# Antibody Fv substitutions against an Arm DNA-binding domain-containing protein

The target is an Arm DNA-binding domain-containing protein from Burkholderiaceae, possibly just one domain of it. The site is mostly helical, with adjoining strand residues, and mixes hydrophobic and charged side chains.

Target sequence: MKTKPLTDAKCRNARFDEAGGNKLFDGGGLFLDLRPSGSKKWRLKYRFNGKENLLTFGDYPATSLADARSRRDEAKRLLAVGLRGREEPCVRA

Starting Fv: VH: QVQLVQSGAEVKKPGSSVKVSCKASGGSLNSYPVSWVRQAPGQGLEWMGWIIALFGIANYAQKFQGRVIITADESSNTAYMELNSLKSEDTAVYYCAKHPGNLFRSPDSGAYRYLDIWGQGTMVTVSS VL: DIVLTQTPLSLPVSLGDQASISCRSSQSLDDDIGRFGLHWYLQKPGQSPKLLIYKLSDRESGVPDRFSGSGSGTDFTLKISRVEAEDLGVYFCSQNLDPNRFTFGAGTKLELK

This is the structural model for those sequences.
């Protein structure tokens, strides 16, 4: 996945576009999901049991970019623990 | 400060099931793993399994695989342990206990899984 | 399968005695992961277990310095330099080298003579 880190300005100014491009990735599986309603939801994309899954952390701007990043990092640490007895991802990130 | 408060004592018949609750206060269950440990009368401690509530990921000790289901409900901040097909040897006190949220800072975070806060325990008696 | 064998199972003491409790593992816990996965709990009569020593030798908050943990390989020890009445109860060692198997020793009951 090619990503450049988001900026707050990008998060604030982005709008839903019916033509696509509605997932704005920050890296590490975190993205801002632009909804048709105009809401902007923080999502974390992760793999478990060979399948991709999503967590939702809340809405921008009530949940800030900094907060979403912190929640991503904490969630990924917990995911690594959960996968240890099944599939061992890198825990030294 | 996190506290874990468990549901009350239960008396069950062989072949039935029990579901024990463990309500957390002072912090979200999503922030740390929760284990279930049991202790038969006059006996030692036996680890049953754990859950990472944020992802709904549960892992079970081999002895209990297929009989135990560990779940969590984020909205009530409560973990649950359900043990099926009860036998008299399942008579025990059942504890929930949490792991530290920052347990996993080492290169192999599994090596530091200790239980820092314990619930008060729930006596489950299985008798015919 | 890592089995933890505690000795003795019962340890009668007088207040003020030094006490020493052994925990032996069925596999060596020699690497940094293994030895730091050994922990000690105290269960006082009628109470839940309570964390005492974690990561081999670190005391949990509020645990007096008369408690010390040590060991390597397969042999681990909890020492109490001067036993007090509040120290009575059952001591359990535990390990989690296998992330899906958190095992406990059978316990050592520290009791008055």
């Amino acid at each position: 996945m090619k990503t450049k880190p988001l900026t707050d300005a990008k998060c604030r100014n982005a709008r839903f576009d019916e033509a696509g491009g509605n997932k704005l990735f920050d890296g590490g599986g975190l993205f801002l999901d632009l909804r048709p309603s105009g809401s902007k939801k923080w999502r974390l994309k992760y793999r478990f049991n060979g399948k991709e899954n999503l967590l939702t952390f809340g809405d921008y701007p009530a949940t800030s970019l900094a907060d979403a990043r912190s929640r991503r990092d904490e969630a990924k640490r917990l995911l690594a623990v959960g996968l240890r007895g099944r599939e061992e991802p890198c825990v030294r990130a | 400060q996190v506290q874990l408060v468990q549901s009350g004592a239960e008396v069950k018949k062989p072949g039935s099931s029990v579901k024990v609750s463990c309500k957390a206060s002072g912090g979200s269950l999503n922030s740390y793993p929760v284990s279930w440990v049991r202790q038969a009368p006059g006996q030692g401690l036996e680890w049953m399994g754990w859950i990472i509530a944020l992802f709904g990921i549960a892992n079970y000790a081999q002895k209990f695989q297929g009989r135990v289901i560990i779940t969590a409900d984020e909205s009530s901040n409560t973990a649950y342990m359900e043990l099926n097909s009860l036998k008299s040897e399942d008579t025990a006190v059942y504890y929930c206990a949490k792991h530290p949220g920052n347990l996993f800072r080492s290169p192999d975070s599994g090596a530091y899984r200790y239980l820092d806060i314990w619930g008060q325990g729930t006596m489950v008696t299985v008798s015919s | 399968d890592i089995v933890l064998t505690q000795t003795p199972l019962s340890l009668p003491v007088s207040l003020g005695d030094q006490a020493s409790i052994s925990c032996r593992s069925s596999q060596s816990l020699d690497d940094d992961i293994g030895r730091f996965g050994l922990h000690w709990y105290l269960q006082k009569p009628g109470q839940s277990p309570k964390l005492l020593i974690y990561k081999l030798s670190d005391r949990e908050s509020g645990v007096p310095d008369r408690f010390s943990g040590s060991g390597s390989g397969t042999d681990f020890t909890l020492k109490i330099s001067r036993v007090e009445a509040e120290d009575l109860g059952v001591y359990f060692c535990s390990q989690n080298l296998d992330p899906n198997r958190f095992t406990f020793g059978a316990g050592t009951k520290l009791e008055l003579k």

All structures and outcomes here are computed, and none is measured. Numbering is sequential along each chain, with no antibody scheme applied.

At the start, heavy-chain P33, W50, I52, L54, F55 and I57 cover a hydrophobic patch that includes target Y46, F48, L55, A75, L78, L79 and V81. Light-chain P99 and N100 meet target R84 and G85. Each variant is compared with the parent sequence, the best design so far, and its substitutions carry forward only where stated.

## Heavy-chain L54F/P107A

When you put L54F/P107A into the heavy chain, predicted affinity for the target falls. In the parent sequence, L54 in CDR-H2 rests against target L55 and A75, while P107 in CDR-H3 has no stable contact. The variant cannot be placed reliably on the target. Phenylalanine may fit poorly where leucine sits, but either substitution could be responsible.

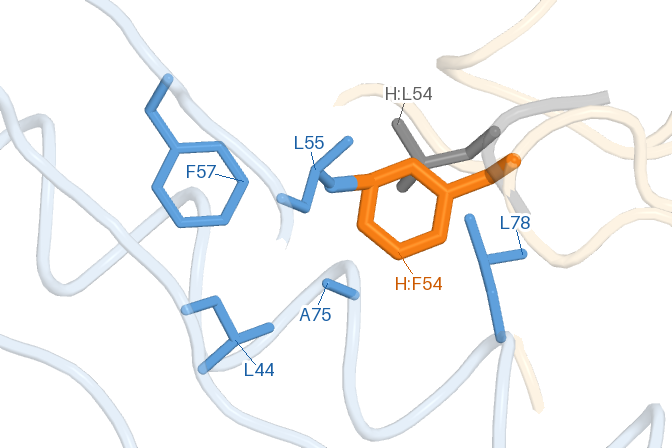
Heavy-chain L54F, with the old side chain in gray, the new one in orange, and target L44, L55, F57, A75 and L78 in blue. The close-ups each come from a single predicted structure, whose polar contacts are dashed; the discussion ignores those that don't recur across predictions.

## Heavy-chain F55I

In the F55I variant, modelled binding is weaker than in the parent sequence. Heavy-chain F55, in CDR-H2, nestles among target Y46, L55, A75, L78 and L79, and no dependable binding mode emerges with isoleucine. Hydrophobicity alone seems insufficient, perhaps because a shorter, branched side chain cannot fill the ring's space.

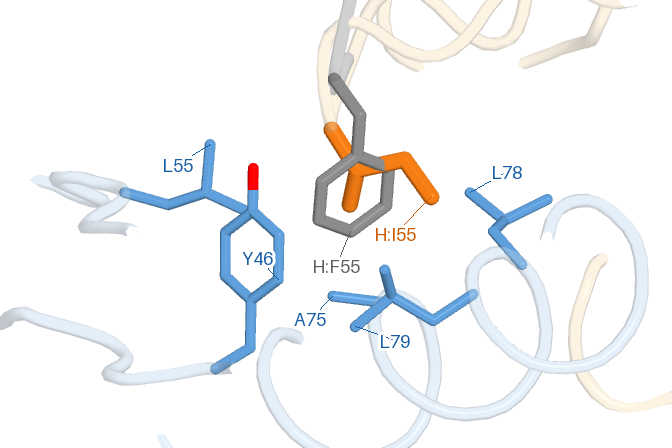
Heavy-chain F55I with target Y46, L55, A75, L78 and L79.

## Heavy-chain F55P

Relative to the parent sequence, F55P is predicted to disfavor complex formation. The ring that reaches target Y46 and the surrounding leucines is again removed, and the variant's placement is uncertain. Proline offers much less surface and may also distort the CDR-H2 backbone.

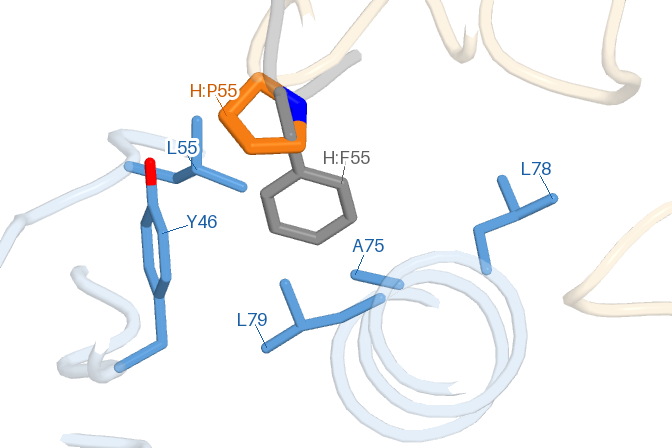
Heavy-chain F55P overlaid on the parent's pose, with target Y46, L55, A75, L78 and L79.

## Heavy-chain L54N/R113T

Swapped into the parent sequence, L54N/R113T impairs predicted binding. Heavy-chain R113, in CDR-H3, lies near target R84, so threonine could ease charge repulsion. Asparagine, however, puts a polar amide where heavy-chain L54 meets target L55 and A75. That cost may dominate, though there is no trustworthy structure to show it.

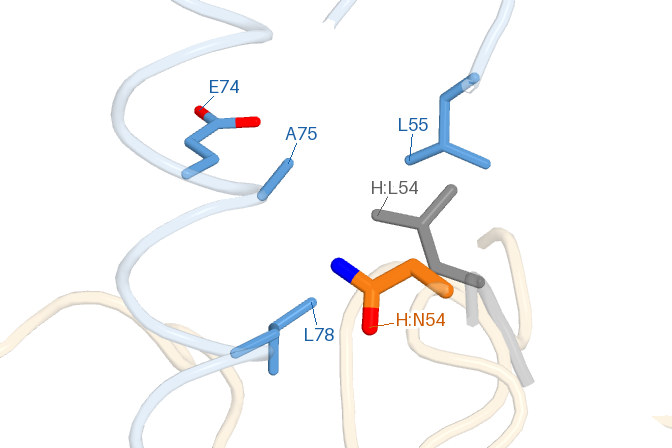
Heavy-chain L54N overlaid on the parent's pose, with target L55, E74, A75 and L78.

## Heavy-chain A58R

Computed binding under A58R is roughly preserved. This CDR-H2 position hydrogen-bonds to target R86 through its backbone with either residue, which may explain the tolerance. Light-chain N100 stops packing against target G85, at no evident cost.

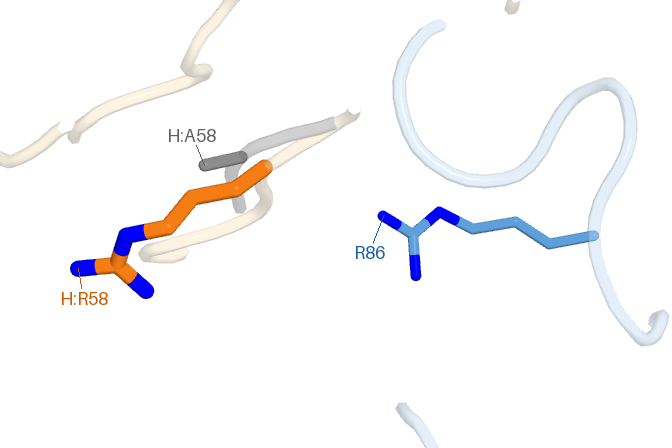
Heavy-chain A58R with target R86.

## Heavy-chain P107V/G110E

With P107V/G110E in the heavy chain, predicted affinity holds about level. Neither CDR-H3 position engages the target consistently, before or after substitution, so the new side chains probably have little to act on. Heavy-chain I52 loses its contact with target V81.

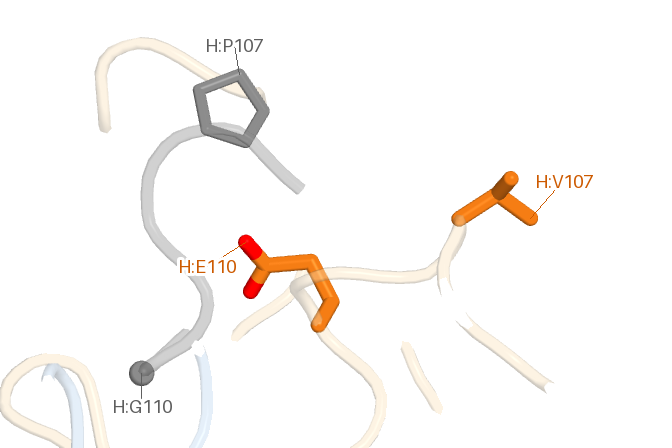
Heavy-chain P107V/G110E, with the parent overlaid on the new pose and no target residue near enough to draw.

## Heavy-chain L54K/F55Y

The L54K/F55Y variant is expected to bind more weakly than the parent sequence. Its position on the target is unresolved. Both substitutions add polarity where CDR-H2 meets target L55 and A75, one as a charge and the other as a hydroxyl. Burying either could be costly, and their effects cannot be separated.

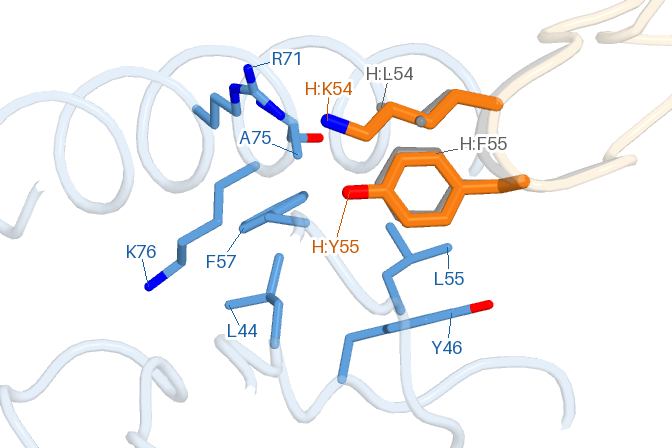
Heavy-chain L54K/F55Y overlaid on the parent's pose, with target residues including Y46, L55, F57 and A75.

## Heavy-chain S31W

Relative to the parent sequence, S31W is predicted to favor complex formation. Serine at this CDR-H1 position has no lasting contact, whereas tryptophan lies against target F57, R71, E74 and A75. Its broad ring probably extends the hydrophobic interface, covering the nonpolar stretches of the charged side chains too. Heavy-chain L103 also gains packing against target R77 and L78, and its backbone hydrogen-bonds to R77. S31W joins the parent sequence.

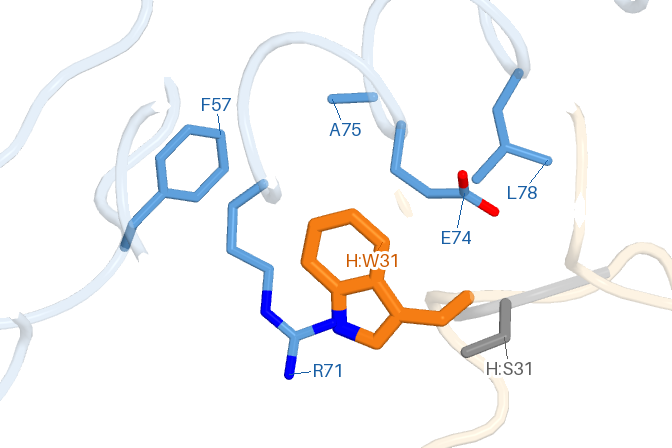
Heavy-chain S31W with target F57, R71, E74, A75 and L78.

## Heavy-chain N102P/R113N

Introduced into the new parent sequence, N102P/R113N leaves modelled binding about the same. In CDR-H3, proline meets target E74, R77 and L78, where asparagine has no stable contact, and R113N removes the positive charge near target R84. Meanwhile, heavy-chain L103 exchanges its contacts with target R77 and L78 for packing against E74. The gains and losses may cancel.

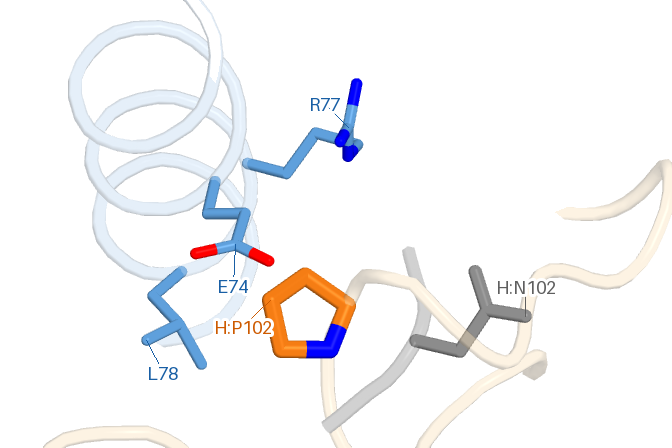
Heavy-chain N102P with target E74, R77 and L78.

## Heavy-chain I57R/F104L

Predicted binding under I57R/F104L is severely impaired. Heavy-chain I57, in CDR-H2, sits against target F48, G82 and R86, while heavy-chain F104, in CDR-H3, only grazes target R77. No reliable complex emerges. An arginine beside target R86 is a plausible cause, as it swaps nonpolar packing for a like charge, but it is not tested alone.

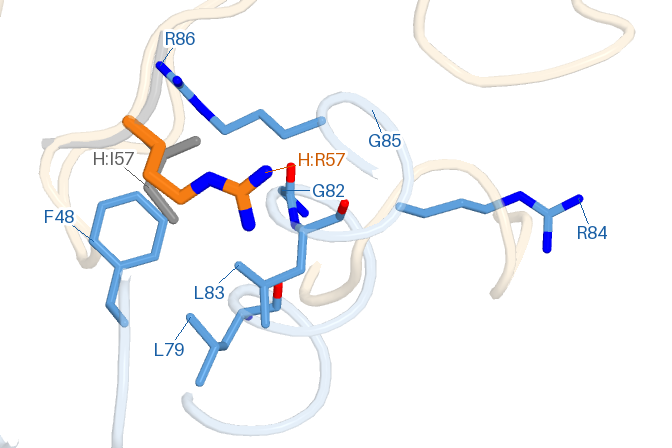
Heavy-chain I57R overlaid on the parent's pose, with target residues including F48, G82 and R86.

## Heavy-chain N30D/F55L

When you put N30D/F55L into the heavy chain, computed affinity falls sharply. N30 in CDR-H1 only brushes target L78, whereas heavy-chain F55 fills the patch around target Y46 and L79. The variant's own contacts are uncertain. Loss of the ring would fit the earlier results at this position, although the added negative charge may contribute.

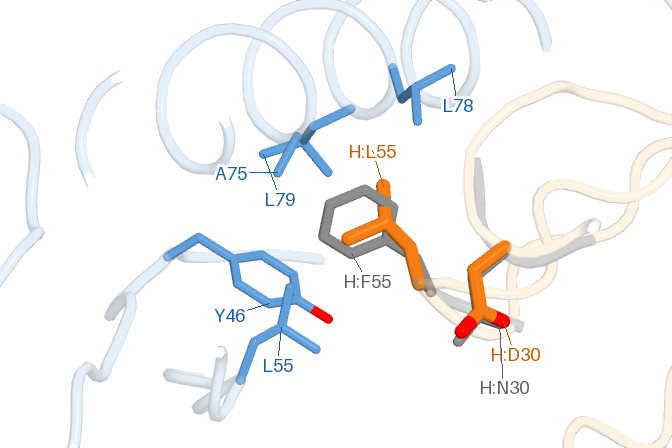
Heavy-chain N30D/F55L with target Y46, L55, A75, L78 and L79.

## Heavy-chain P33Y/N59G

In the P33Y/N59G variant, predicted binding is far weaker than in the parent sequence. P33 in CDR-H1 contacts target L78, and N59 in CDR-H2 hydrogen-bonds to the backbone of target G82 and touches G85. Tyrosine may crowd the helix, and glycine cannot supply that side-chain bond. Without a credible structure for the variant, both explanations remain open.

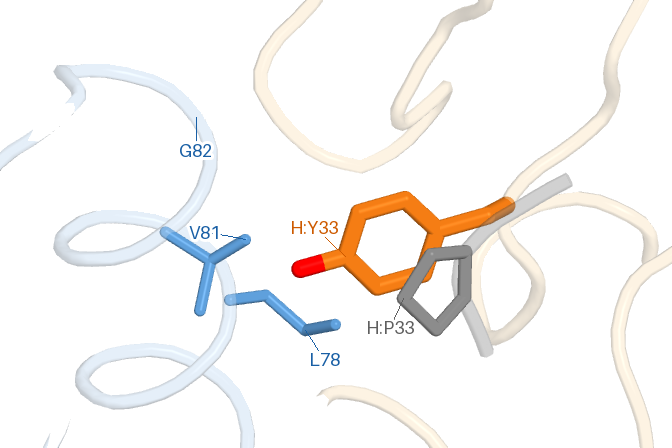
Heavy-chain P33Y with target L78, V81 and G82.

## Heavy-chain W31M

Compared with the parent sequence, W31M is expected to strongly disfavor complex formation. The CDR-H1 tryptophan spans target F57, R71, E74 and A75, and with methionine the Fv finds no convincing placement. A flexible hydrophobic chain apparently cannot stand in for the wide, rigid ring.

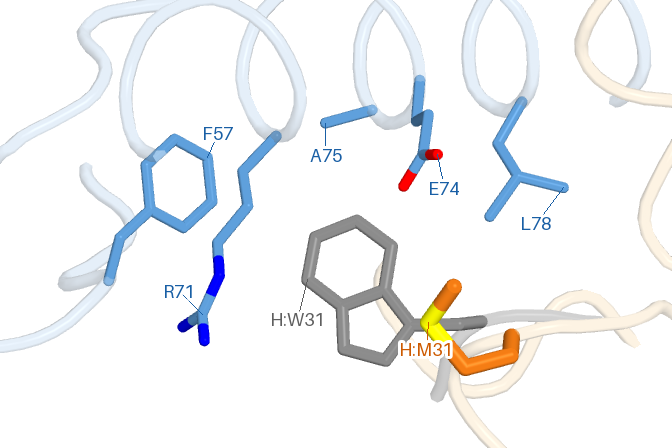
Heavy-chain W31M with target F57, R71, E74, A75 and L78.

## Heavy-chain L29I/S109P

Swapped into the parent sequence, L29I/S109P greatly boosts predicted binding. Neither position, in CDR-H1 and CDR-H3 respectively, holds a target contact before or after, so the effect looks indirect. The backbone of heavy-chain N102 gains a hydrogen bond to target E74, and heavy-chain L103 moves from target R77 and L78 to S70 and R71. Proline may stiffen CDR-H3 in a useful shape, or isoleucine may adjust the packing beneath CDR-H1. Neither is tested alone, and both carry forward.

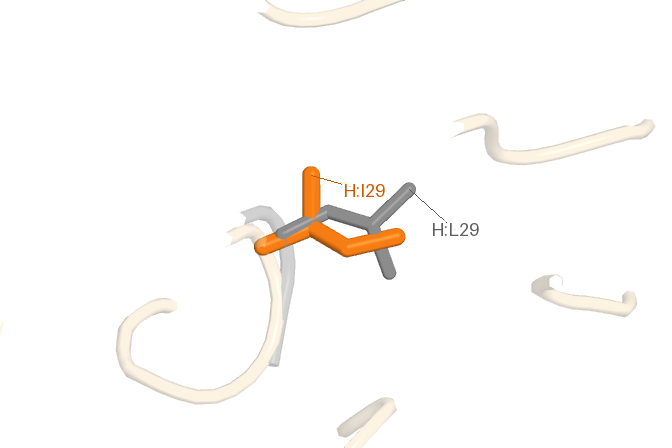
Heavy-chain L29I, with no target residue near enough to draw.

## Heavy-chain W31K/L103I

Modelled binding under W31K/L103I is greatly impaired. Lysine keeps none of the tryptophan's contacts with target F57, R71, E74 and A75, and may be repelled by R71. In CDR-H3, isoleucine retains target E74 but loses S70 and R71. The Fv shifts, and heavy-chain I52, L54 and N102 lose contacts too. New ones, from heavy-chain F104 to target F57 and R71 and from heavy-chain P107 to target S70, apparently do not compensate.

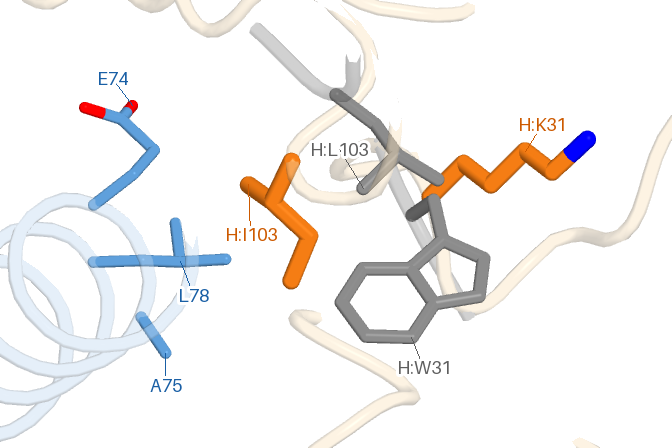
Heavy-chain W31K/L103I, with the parent overlaid on the new pose, beside target E74, A75 and L78.

## Heavy-chain G56E/Y112L

With G56E/Y112L in the heavy chain, predicted affinity drops steeply. Y112 in CDR-H3 hydrogen-bonds to target E74 and lies along R77, L78 and V81, of which the shorter, nonpolar leucine keeps only V81. The Fv moves: heavy-chain W50 gains target G82 and G85, while heavy-chain N102 loses its bond to target E74 and heavy-chain L103 leaves target S70 and R71. Tyrosine loss is the likelier cause, since heavy-chain position 56 has no steady contact either way, but replacing glycine could also strain CDR-H2.

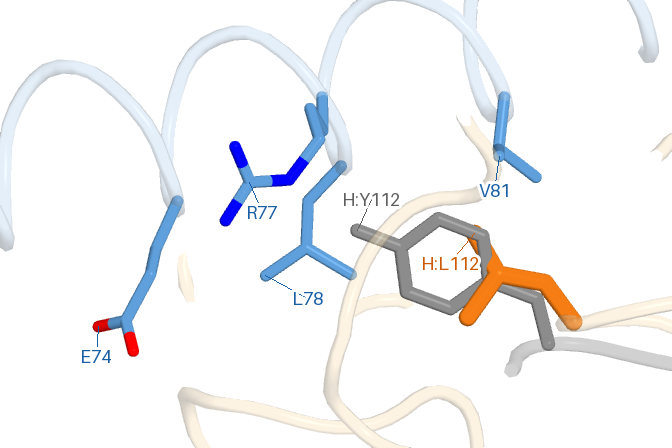
Heavy-chain Y112L with target E74, R77, L78 and V81.

## Heavy-chain N102S

In the N102S variant, computed binding is weaker than in the parent sequence. Both residues at this CDR-H3 position hydrogen-bond to target E74 through their backbone, so the contacts do not explain the decline.

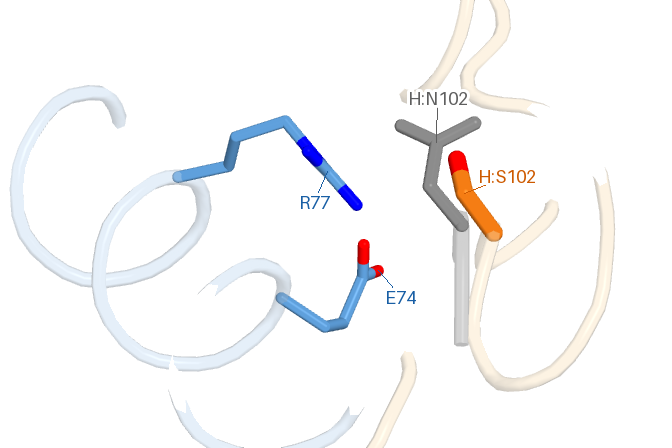
Heavy-chain N102S with target E74 and R77.

## Heavy-chain L29I/S31W/S109P

The best design overall carries heavy-chain L29I/S31W/S109P. It is predicted to bind far better than the starting Fv, and its interface is modelled with confidence.

Final Fv: VH: QVQLVQSGAEVKKPGSSVKVSCKASGGSINWYPVSWVRQAPGQGLEWMGWIIALFGIANYAQKFQGRVIITADESSNTAYMELNSLKSEDTAVYYCAKHPGNLFRSPDPGAYRYLDIWGQGTMVTVSS VL: DIVLTQTPLSLPVSLGDQASISCRSSQSLDDDIGRFGLHWYLQKPGQSPKLLIYKLSDRESGVPDRFSGSGSGTDFTLKISRVEAEDLGVYFCSQNLDPNRFTFGAGTKLELK

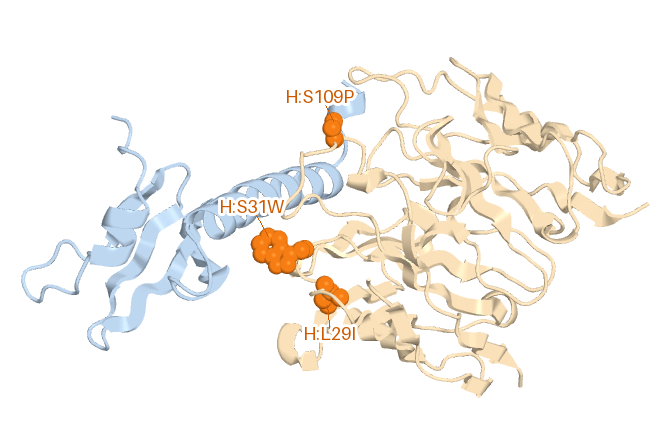
The whole final complex, with the target in pale blue, the Fv in pale orange and the side chains of heavy-chain L29I/S31W/S109P as orange spheres.

## What this target wants from a binder

The predictions favor aromatic side chains along the target's helical face and neighboring strands. The clearest cases are heavy-chain W31, against target F57, R71, E74 and A75, and heavy-chain F55, among target Y46, L55, A75, L78 and L79. Heavy-chain Y112 appears to add both packing and a hydrogen bond to target E74, though its evidence comes from a paired substitution.

With the same caveat, the predictions favor keeping heavy-chain P33, L54, I57 and L103 for nonpolar packing, and heavy-chain N59 for its bond to the target backbone. Asparagine is preferred to serine at heavy-chain 102, and heavy-chain I29 and P109 help as a pair, possibly by shaping the loops.

The changes to avoid, on these predictions, are non-aromatic replacements at heavy-chain 31 and 55 and, less certainly, polar, charged or bulkier residues at heavy-chain 54 and 57. Heavy-chain 58, 107, 110 and 113 accept some substitutions in earlier parent sequences, but with no predicted gain in binding.